The starting design is a 63-residue minibinder against a LamB/YcsF family protein from Actinomycetes. All structures and effects described here come from computational prediction, not measurement, and real binding may differ.

Target sequence: MGINSVAVVADLGESFGNYTIGGDDALLGLVTASNIACGFHAGDPRVMDKTVADCVERGIELGAHPGYPDLVGFGRRLIEASEEEIRTDVLYQLGALDAFARVHGGTITHVAPHGRMGSIAQTDAKHARAITDAIAAYNKDYVVICQRGLLAEESRKRGLEVGYVFL

Starting binder sequence: MKFKISTNIPPDADDILGSGGDSIAVVNPSDEELDEAEKIHKKYIGDPNPIVKILEAVLKLFS

Folding the sequences together gives this model.
Amino acid sequence: MGINSVAVVADLGESFGNYTIGGDDALLGLVTASNIACGFHAGDPRVMDKTVADCVERGIELGAHPGYPDLVGFGRRLIEASEEEIRTDVLYQLGALDAFARVHGGTITHVAPHGRMGSIAQTDAKHARAITDAIAAYNKDYVVICQRGLLAEESRKRGLEVGYVFL
Amino acid sequence: MKFKISTNIPPDADDILGSGGDSIAVVNPSDEELDEAEKIHKKYIGDPNPIVKILEAVLKLFS
């Protein structure tokens, strides 16, 4: 078994309301894959719709970037949540982005958890299980994008492919 | 699902991607390939333009 692919990935769609966050125009000219904010830590339905359309137009792989429901903290603060709350929050965000993907004729290929949800899932079994359960229940073809740790291990155990990120 | 490999790496990729973190993904590696990718990352992360250097080195694993 060898390396199947290498991608240049960036977080996109993190604007919301009247606030512009990030350098999406420049990133769209460089990346091969995108982690699109799903409206919990950043983004909103207008931003999600435009970001998905821009990626589909350019042939950029679509990925969900689910996080904690924490717009003020950009999803970077720990939110105490049950395993069920984490699972259903992730599932909700997958479905929300998938609706925009379908309308624009694209498909989601990967899931990259955002911020504190993503980092804690490296070492916390509750988060690793909840995130993996949501993805596996929704679509087992999605690649899980994360670092080495419990989320990667649980994903591989469930038969999900893993993309390992650096930097 | 497959991620596409970019072969057109502009020299200003580090400026555009900046400190956004987690910019290079390696999908479905063996344990040995993951260890090698981590060594490449560690070797170049303190250098100027680490993203360009890491991506060039990782792409050579396919040559």

The binder's strand, residues 23 to 27, lies between two segments of the target, forming backbone hydrogen bonds with Ser5, Ala7 and Val9 on one side and Tyr164 and Phe166 on the other. The binder's first helix covers target Ala26, Leu27 and Leu30. Its second lies along target Arg148, Tyr164 and Phe166, and its third reaches target Val6, Val8 and Leu167.

Each candidate is made from the best design so far, called the template, and compared with it. Changes are always to the binder.

## Candidate 1: Phe62→Asn

Phe62, in the third helix, rests against target Asn4 and Val6. If it were replaced by asparagine, binding would probably be compromised. The model cannot place this candidate on the target with confidence. A small polar amide is likely a poor substitute for an aromatic ring as cover for the valine.

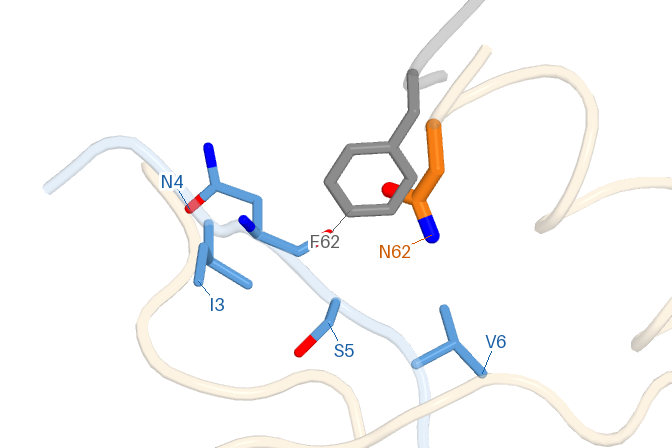
Phe62→Asn near target Asn4 and Val6, with the old side chain in gray, the new one in orange and target residues in blue. These views use one predicted model apiece and draw its polar contacts as dashes; the text goes by what most predictions agree on, which may be fewer bonds.

## Candidate 2: Ala37→Glu

Ala37, in the second helix, touches the ring of target Phe166. Once it becomes glutamate, the predicted interaction is undermined, and no reliable pose emerges. Alanine's methyl group suits a close nonpolar contact, whereas glutamate probably brings too much length and an unpartnered charge to the ring.

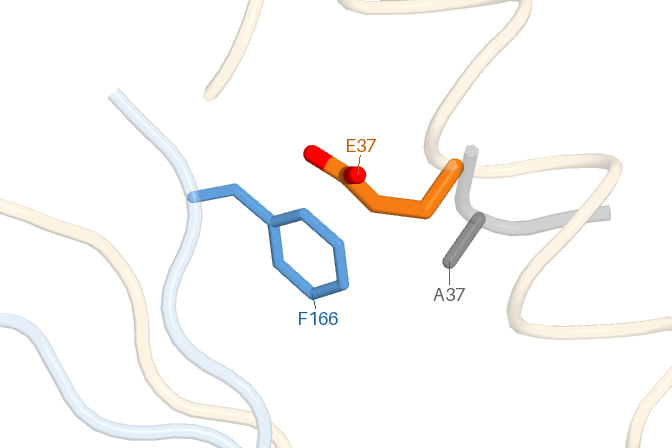
Ala37→Glu beside target Phe166.

## Candidate 3: Val27→Tyr

Val27 hydrogen-bonds through its backbone to target Ser5 and sits against target Val143 and Gly163. Introduced into the template, tyrosine produces no net change in predicted binding. It keeps the backbone bond and the Val143 contact, and leans on Ser5 instead of Gly163. The position seems to have room for a larger residue, provided the strand pairing survives.

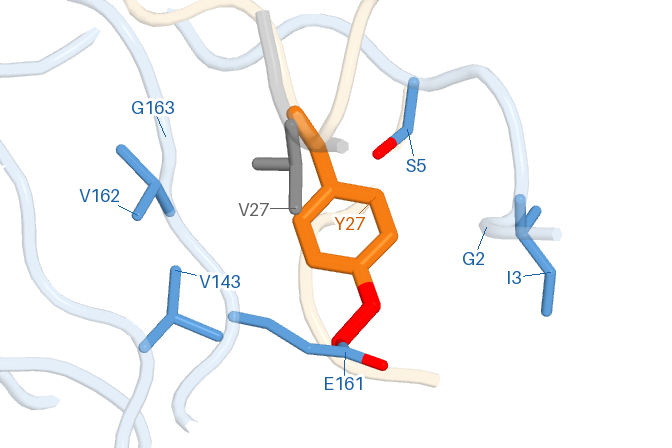
Val27→Tyr among target Ser5, Val143 and Gly163.

## Candidate 4: Asp35→Ser

Asp35, in the second helix, forms a salt bridge with target Arg148. With serine in its place, binding would probably be about the same. Ser35 only grazes the arginine; elsewhere, binder Phe3 gains contact with target Ala33 and binder Met1 leaves target His110. The bridge may be dispensable because binder Glu38 also pairs with Arg148 in the template.

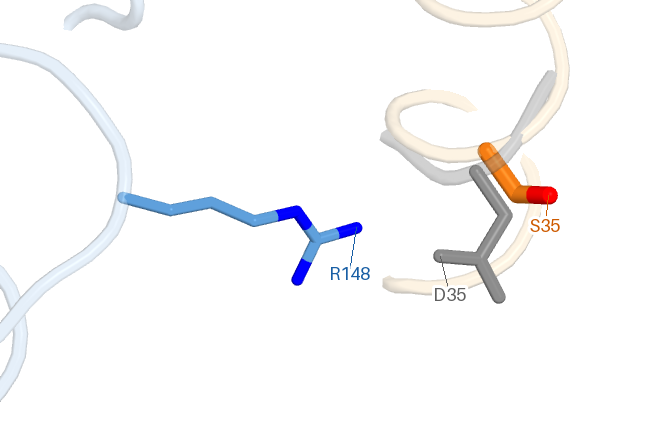
Asp35→Ser beside target Arg148.

## Candidate 5: Leu55→Ser

Leu55, in the third helix, lies against target Val8. Once it is changed to serine, the modelled interaction is weakened, and the binder's placement becomes uncertain. Serine is too short and polar to reproduce a leucine-valine contact, and it may also support the binder's own fold less well.

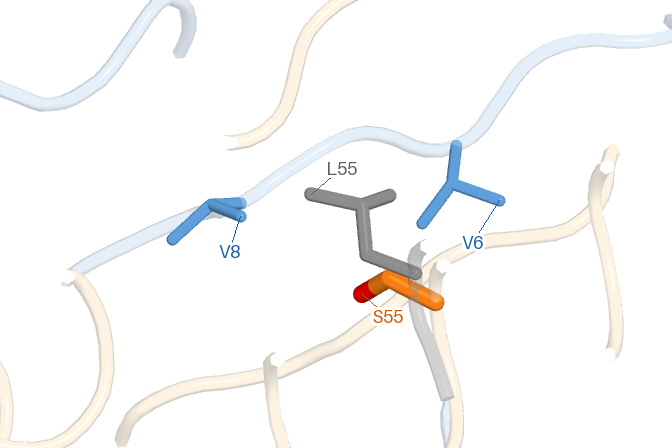
Leu55→Ser near target Val6 and Val8.

## Candidate 6: Asp35→Gln

This change swaps the aspartate that bridges to target Arg148 for a longer, neutral amide. It leaves predicted binding essentially level with the template. Gln35 hardly reaches the arginine, and binder Met1 again loses target His110. Together with the serine result, this suggests that position 35 needs no charge.

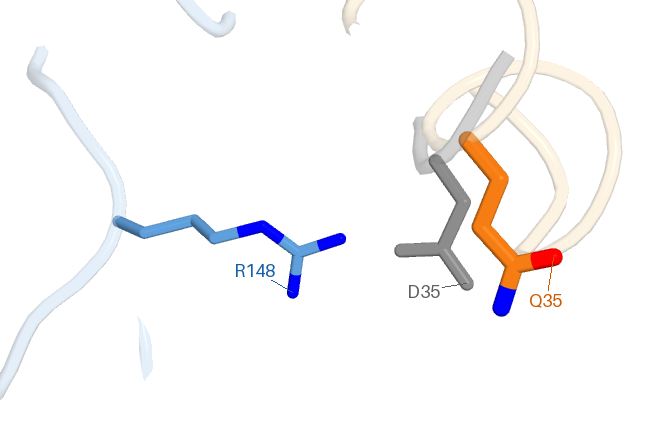
Asp35→Gln beside target Arg148.

## Candidate 7: Ser6→Thr and Val26→Glu

Ser6 is a loop residue with no lasting target contact, while Val26, in the strand, bonds to the backbone of target Tyr164 and touches target Phe166. If both changes were made, binding would probably be severely compromised. No dependable pose is found. Glutamate is a plausible culprit, since it puts a charge beside an aromatic ring and favors strands less than valine does, but neither change is tested alone.

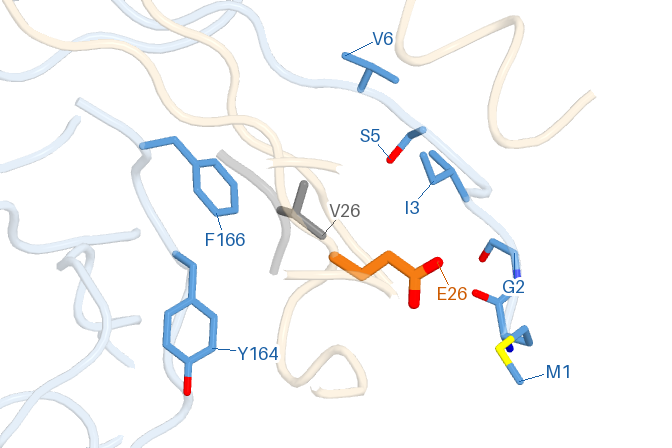
Val26→Glu near target Val6, Tyr164 and Phe166.

## Candidate 8: Leu34→His and Ala37→Trp

In the second helix, Leu34 lies against target Arg148 and Tyr164, and Ala37 against target Phe166. Once both are replaced, the computed interaction is undermined, and the model settles on no convincing arrangement. Histidine is more polar than leucine and tryptophan far bulkier than alanine, so either could spoil the helix's fit over these rings.

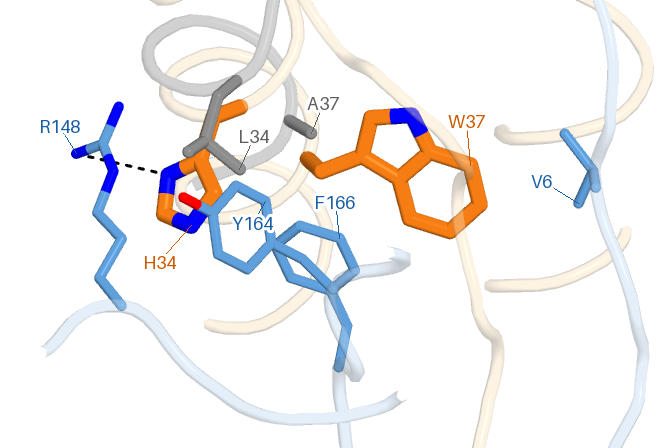
Leu34→His and Ala37→Trp near target Arg148, Tyr164 and Phe166.

## Candidate 9: Gly20→Leu

Gly20, in the first helix, only brushes target Asp11. Leucine here produces a gain in predicted binding, and this candidate becomes the template.

Leu20 makes no consistent target contact itself. Binder Asp22 takes up a backbone bond to target Phe166 while Ile24 loses one, and binder Leu34 gains contact with that ring while Val26 loses it. Binder Val27 now rests on target Ser5, and binder Met1 leaves target His110. The benefit may be indirect, as leucine favors a helix far more than flexible glycine does.

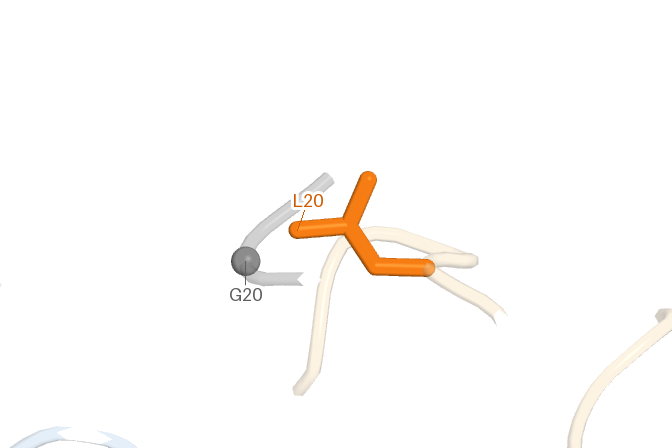
Gly20→Leu, with the old binder overlaid on the new pose and no target residue near enough to draw.

## Candidate 10: Ser6→Leu

In the new template, Ser6 lightly touches target Thr32. If it were changed to leucine, binding would probably suffer greatly. Leu6 settles against target Val8 and Thr32, but binder Asp22 loses its backbone bond to target Phe166 and its contact with Leu167. In this template, the added bulk may come at the expense of the strand's fit.

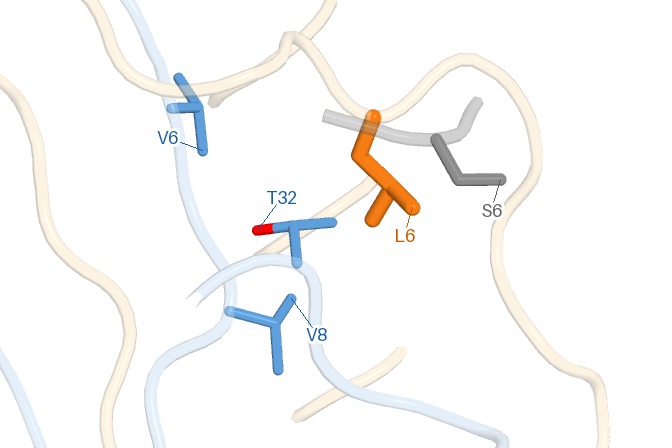
Ser6→Leu near target Val8 and Thr32.

## Candidate 11: Pro29→Leu and Phe62→Leu

Pro29, just past the strand, rests on target Tyr164, while Phe62 has no stable target contact in this template. Once both become leucine, the predicted interaction is weakened.

The binder shifts on the target. Both leucines reach target Val6, and Leu29 also touches target Phe166 and bonds to the backbone of Tyr164. Binder Ser23 and Ile24 gain contacts, but binder Ile16 leaves target Leu30, and binder Asp22 loses target Val165 and its bond to Phe166. Removing the rigid proline may let the strand slip, though the two changes cannot be separated.

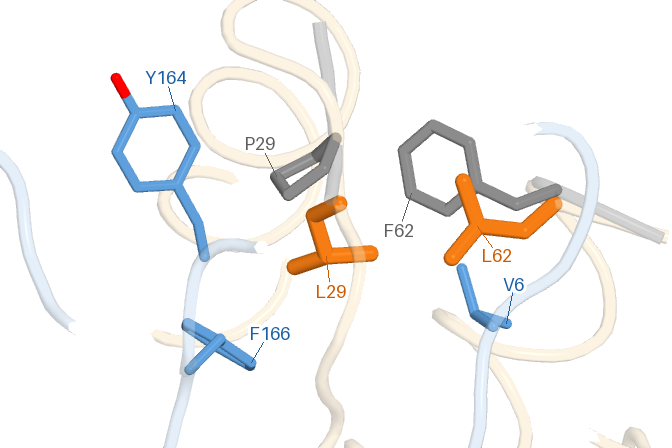
Pro29→Leu and Phe62→Leu near target Val6, Tyr164 and Phe166, with the old binder overlaid on the new pose.

## Candidate 12: Pro10→Leu and Asp22→Ala

Both residues are in loops: Pro10 touches target Leu30, and Asp22 lies against target Val165 and Leu167 and bonds to the backbone of Phe166. Introduced together, the changes improve predicted binding, and both are carried forward.

Leu10 has no persistent target contact, and Ala22 only skims target Val8, Val9 and Ala10. The first helix resettles, with Leu17 meeting target Val8, Leu20 meeting target Gly23 and Leu27, and Ile16 leaving target Ala26 and Leu27. Removing a charge from nonpolar surroundings may help, but neither change can be credited alone.

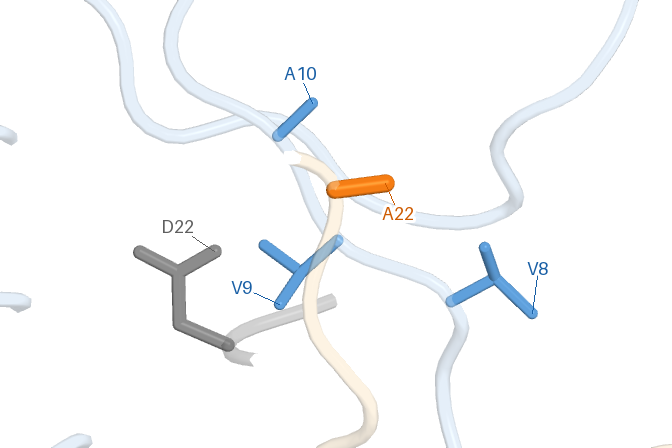
Asp22→Ala near target Val8, Val9 and Ala10, with the old binder overlaid on the new pose.

## Candidate 13: Ser23→Val

Ser23, at the start of the strand, bonds to the backbone of target Val9 and touches target Val165. If valine took its place, binding would probably be improved, so this change joins the template. Val23 keeps both contacts, and binder His41 gains a hydrogen bond to the backbone of target Phe166. Valine's branched, nonpolar side chain likely both steadies the strand and suits Val165 better than a hydroxyl does.

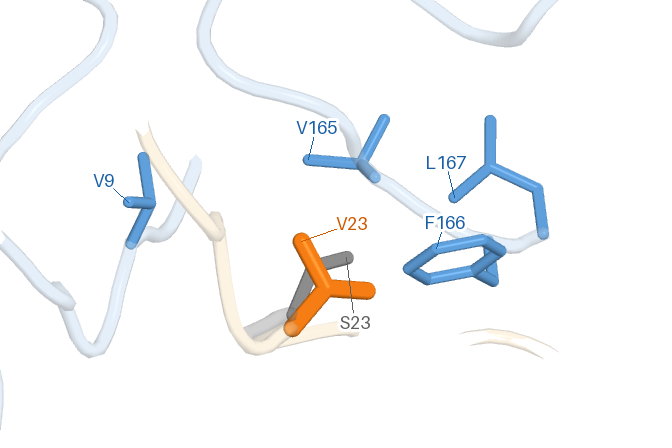
Ser23→Val beside target Val9 and Val165.

## Candidate 14: His41→Asn

His41, in the second helix, lies against target Phe166 and hydrogen-bonds to its backbone. Once it becomes asparagine, the interaction is expected to weaken. Asn41 still touches Phe166 but bonds to the backbone of target Leu167 instead. Binder Ile24 and Val26 gain contacts at that end of the target, while Ile24 loses target Val8 and binder Glu33 loses target Gly2. Histidine's ring may cover Phe166 better than the smaller amide can.

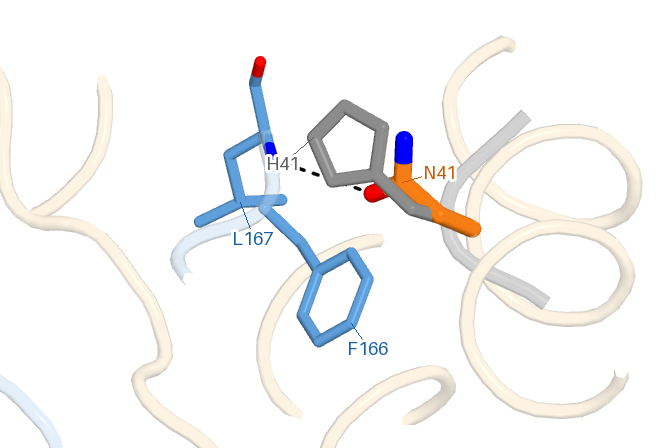
His41→Asn beside target Phe166 and Leu167.

## Candidate 15: Ser6→Leu

This change returns in a template where Ser6 has no regular target contact. Here it produces no net change in predicted binding. Leu6 just brushes target Val8 and Leu30, and binder Lys4 gains contact with target Thr32. The contrast with the large loss in candidate 10 suggests that context matters: the Asp22 contacts disrupted then are no longer part of the template.

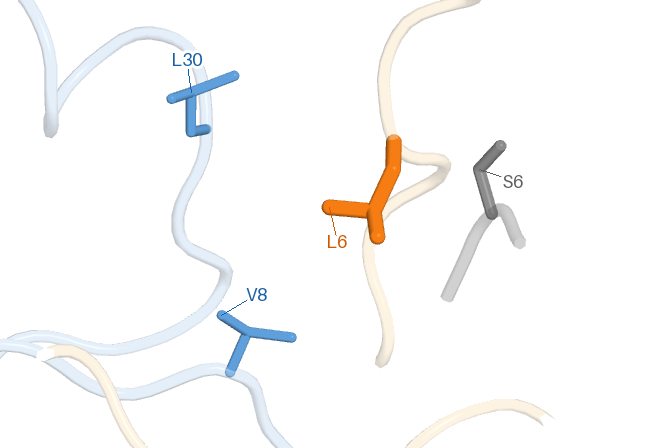
Ser6→Leu near target Val8 and Leu30, with the old binder overlaid on the new pose.

## Candidate 16: Phe3→Asn

Phe3, in the N-terminal loop, sits against target Val6, Ala7 and Thr32. If it were changed to asparagine, binding would probably be little affected. Asn3 makes only glancing contact with target Ser5 and Val6, and binder Glu33 loses target Gly2. The contacts do not explain why losing the ring costs so little.

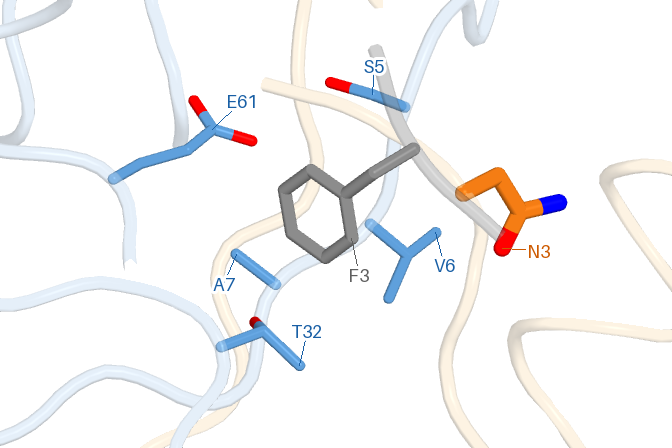
Phe3→Asn near target Ser5, Val6, Ala7 and Thr32.

## The resulting design and what the target favors

The best design is candidate 13, which carries Pro10→Leu, Gly20→Leu, Asp22→Ala and Ser23→Val. It is predicted to bind far better than the starting design, with a confidently modelled interface.

Final binder sequence: MKFKISTNILPDADDILGSLGAVIAVVNPSDEELDEAEKIHKKYIGDPNPIVKILEAVLKLFS

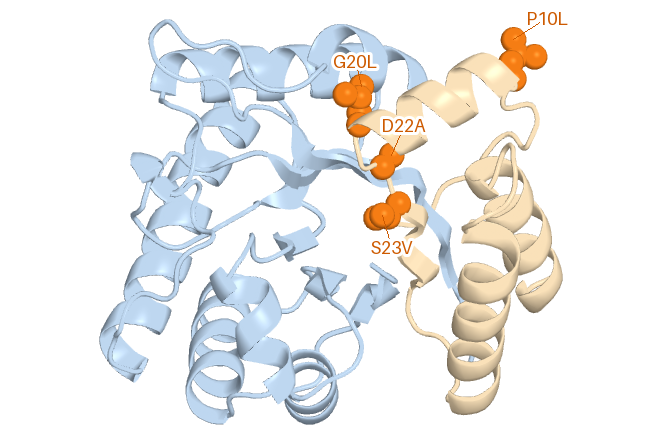
The final complex, with the target in pale blue, the binder in pale orange and side chains that differ from the start as orange spheres.

The predictions favor a binder strand that pairs with target Ser5, Ala7 and Val9 on one side and Tyr164 on the other, with nonpolar side chains around it. Valine suits binder position 23, against target Val165, and position 27 accepts valine or tyrosine. The first helix does better with leucine than glycine at 20, and in the final design it covers target Leu27 and Leu30. Around target Tyr164 and Phe166, the predictions favor keeping binder Val26, Pro29, Leu34, a small Ala37 and His41, although the first three are changed only in pairs with other residues. The third helix appears to need hydrophobic residues at 55 and 62.

The predictions disfavor a charge at binder position 37, small polar replacements in the third helix, and asparagine at 41. Leucine at 6 is neutral at best. The salt bridge from Asp35 and the ring of Phe3 each look optional, and new contacts offer no expected benefit when they come with a poorer overall fit.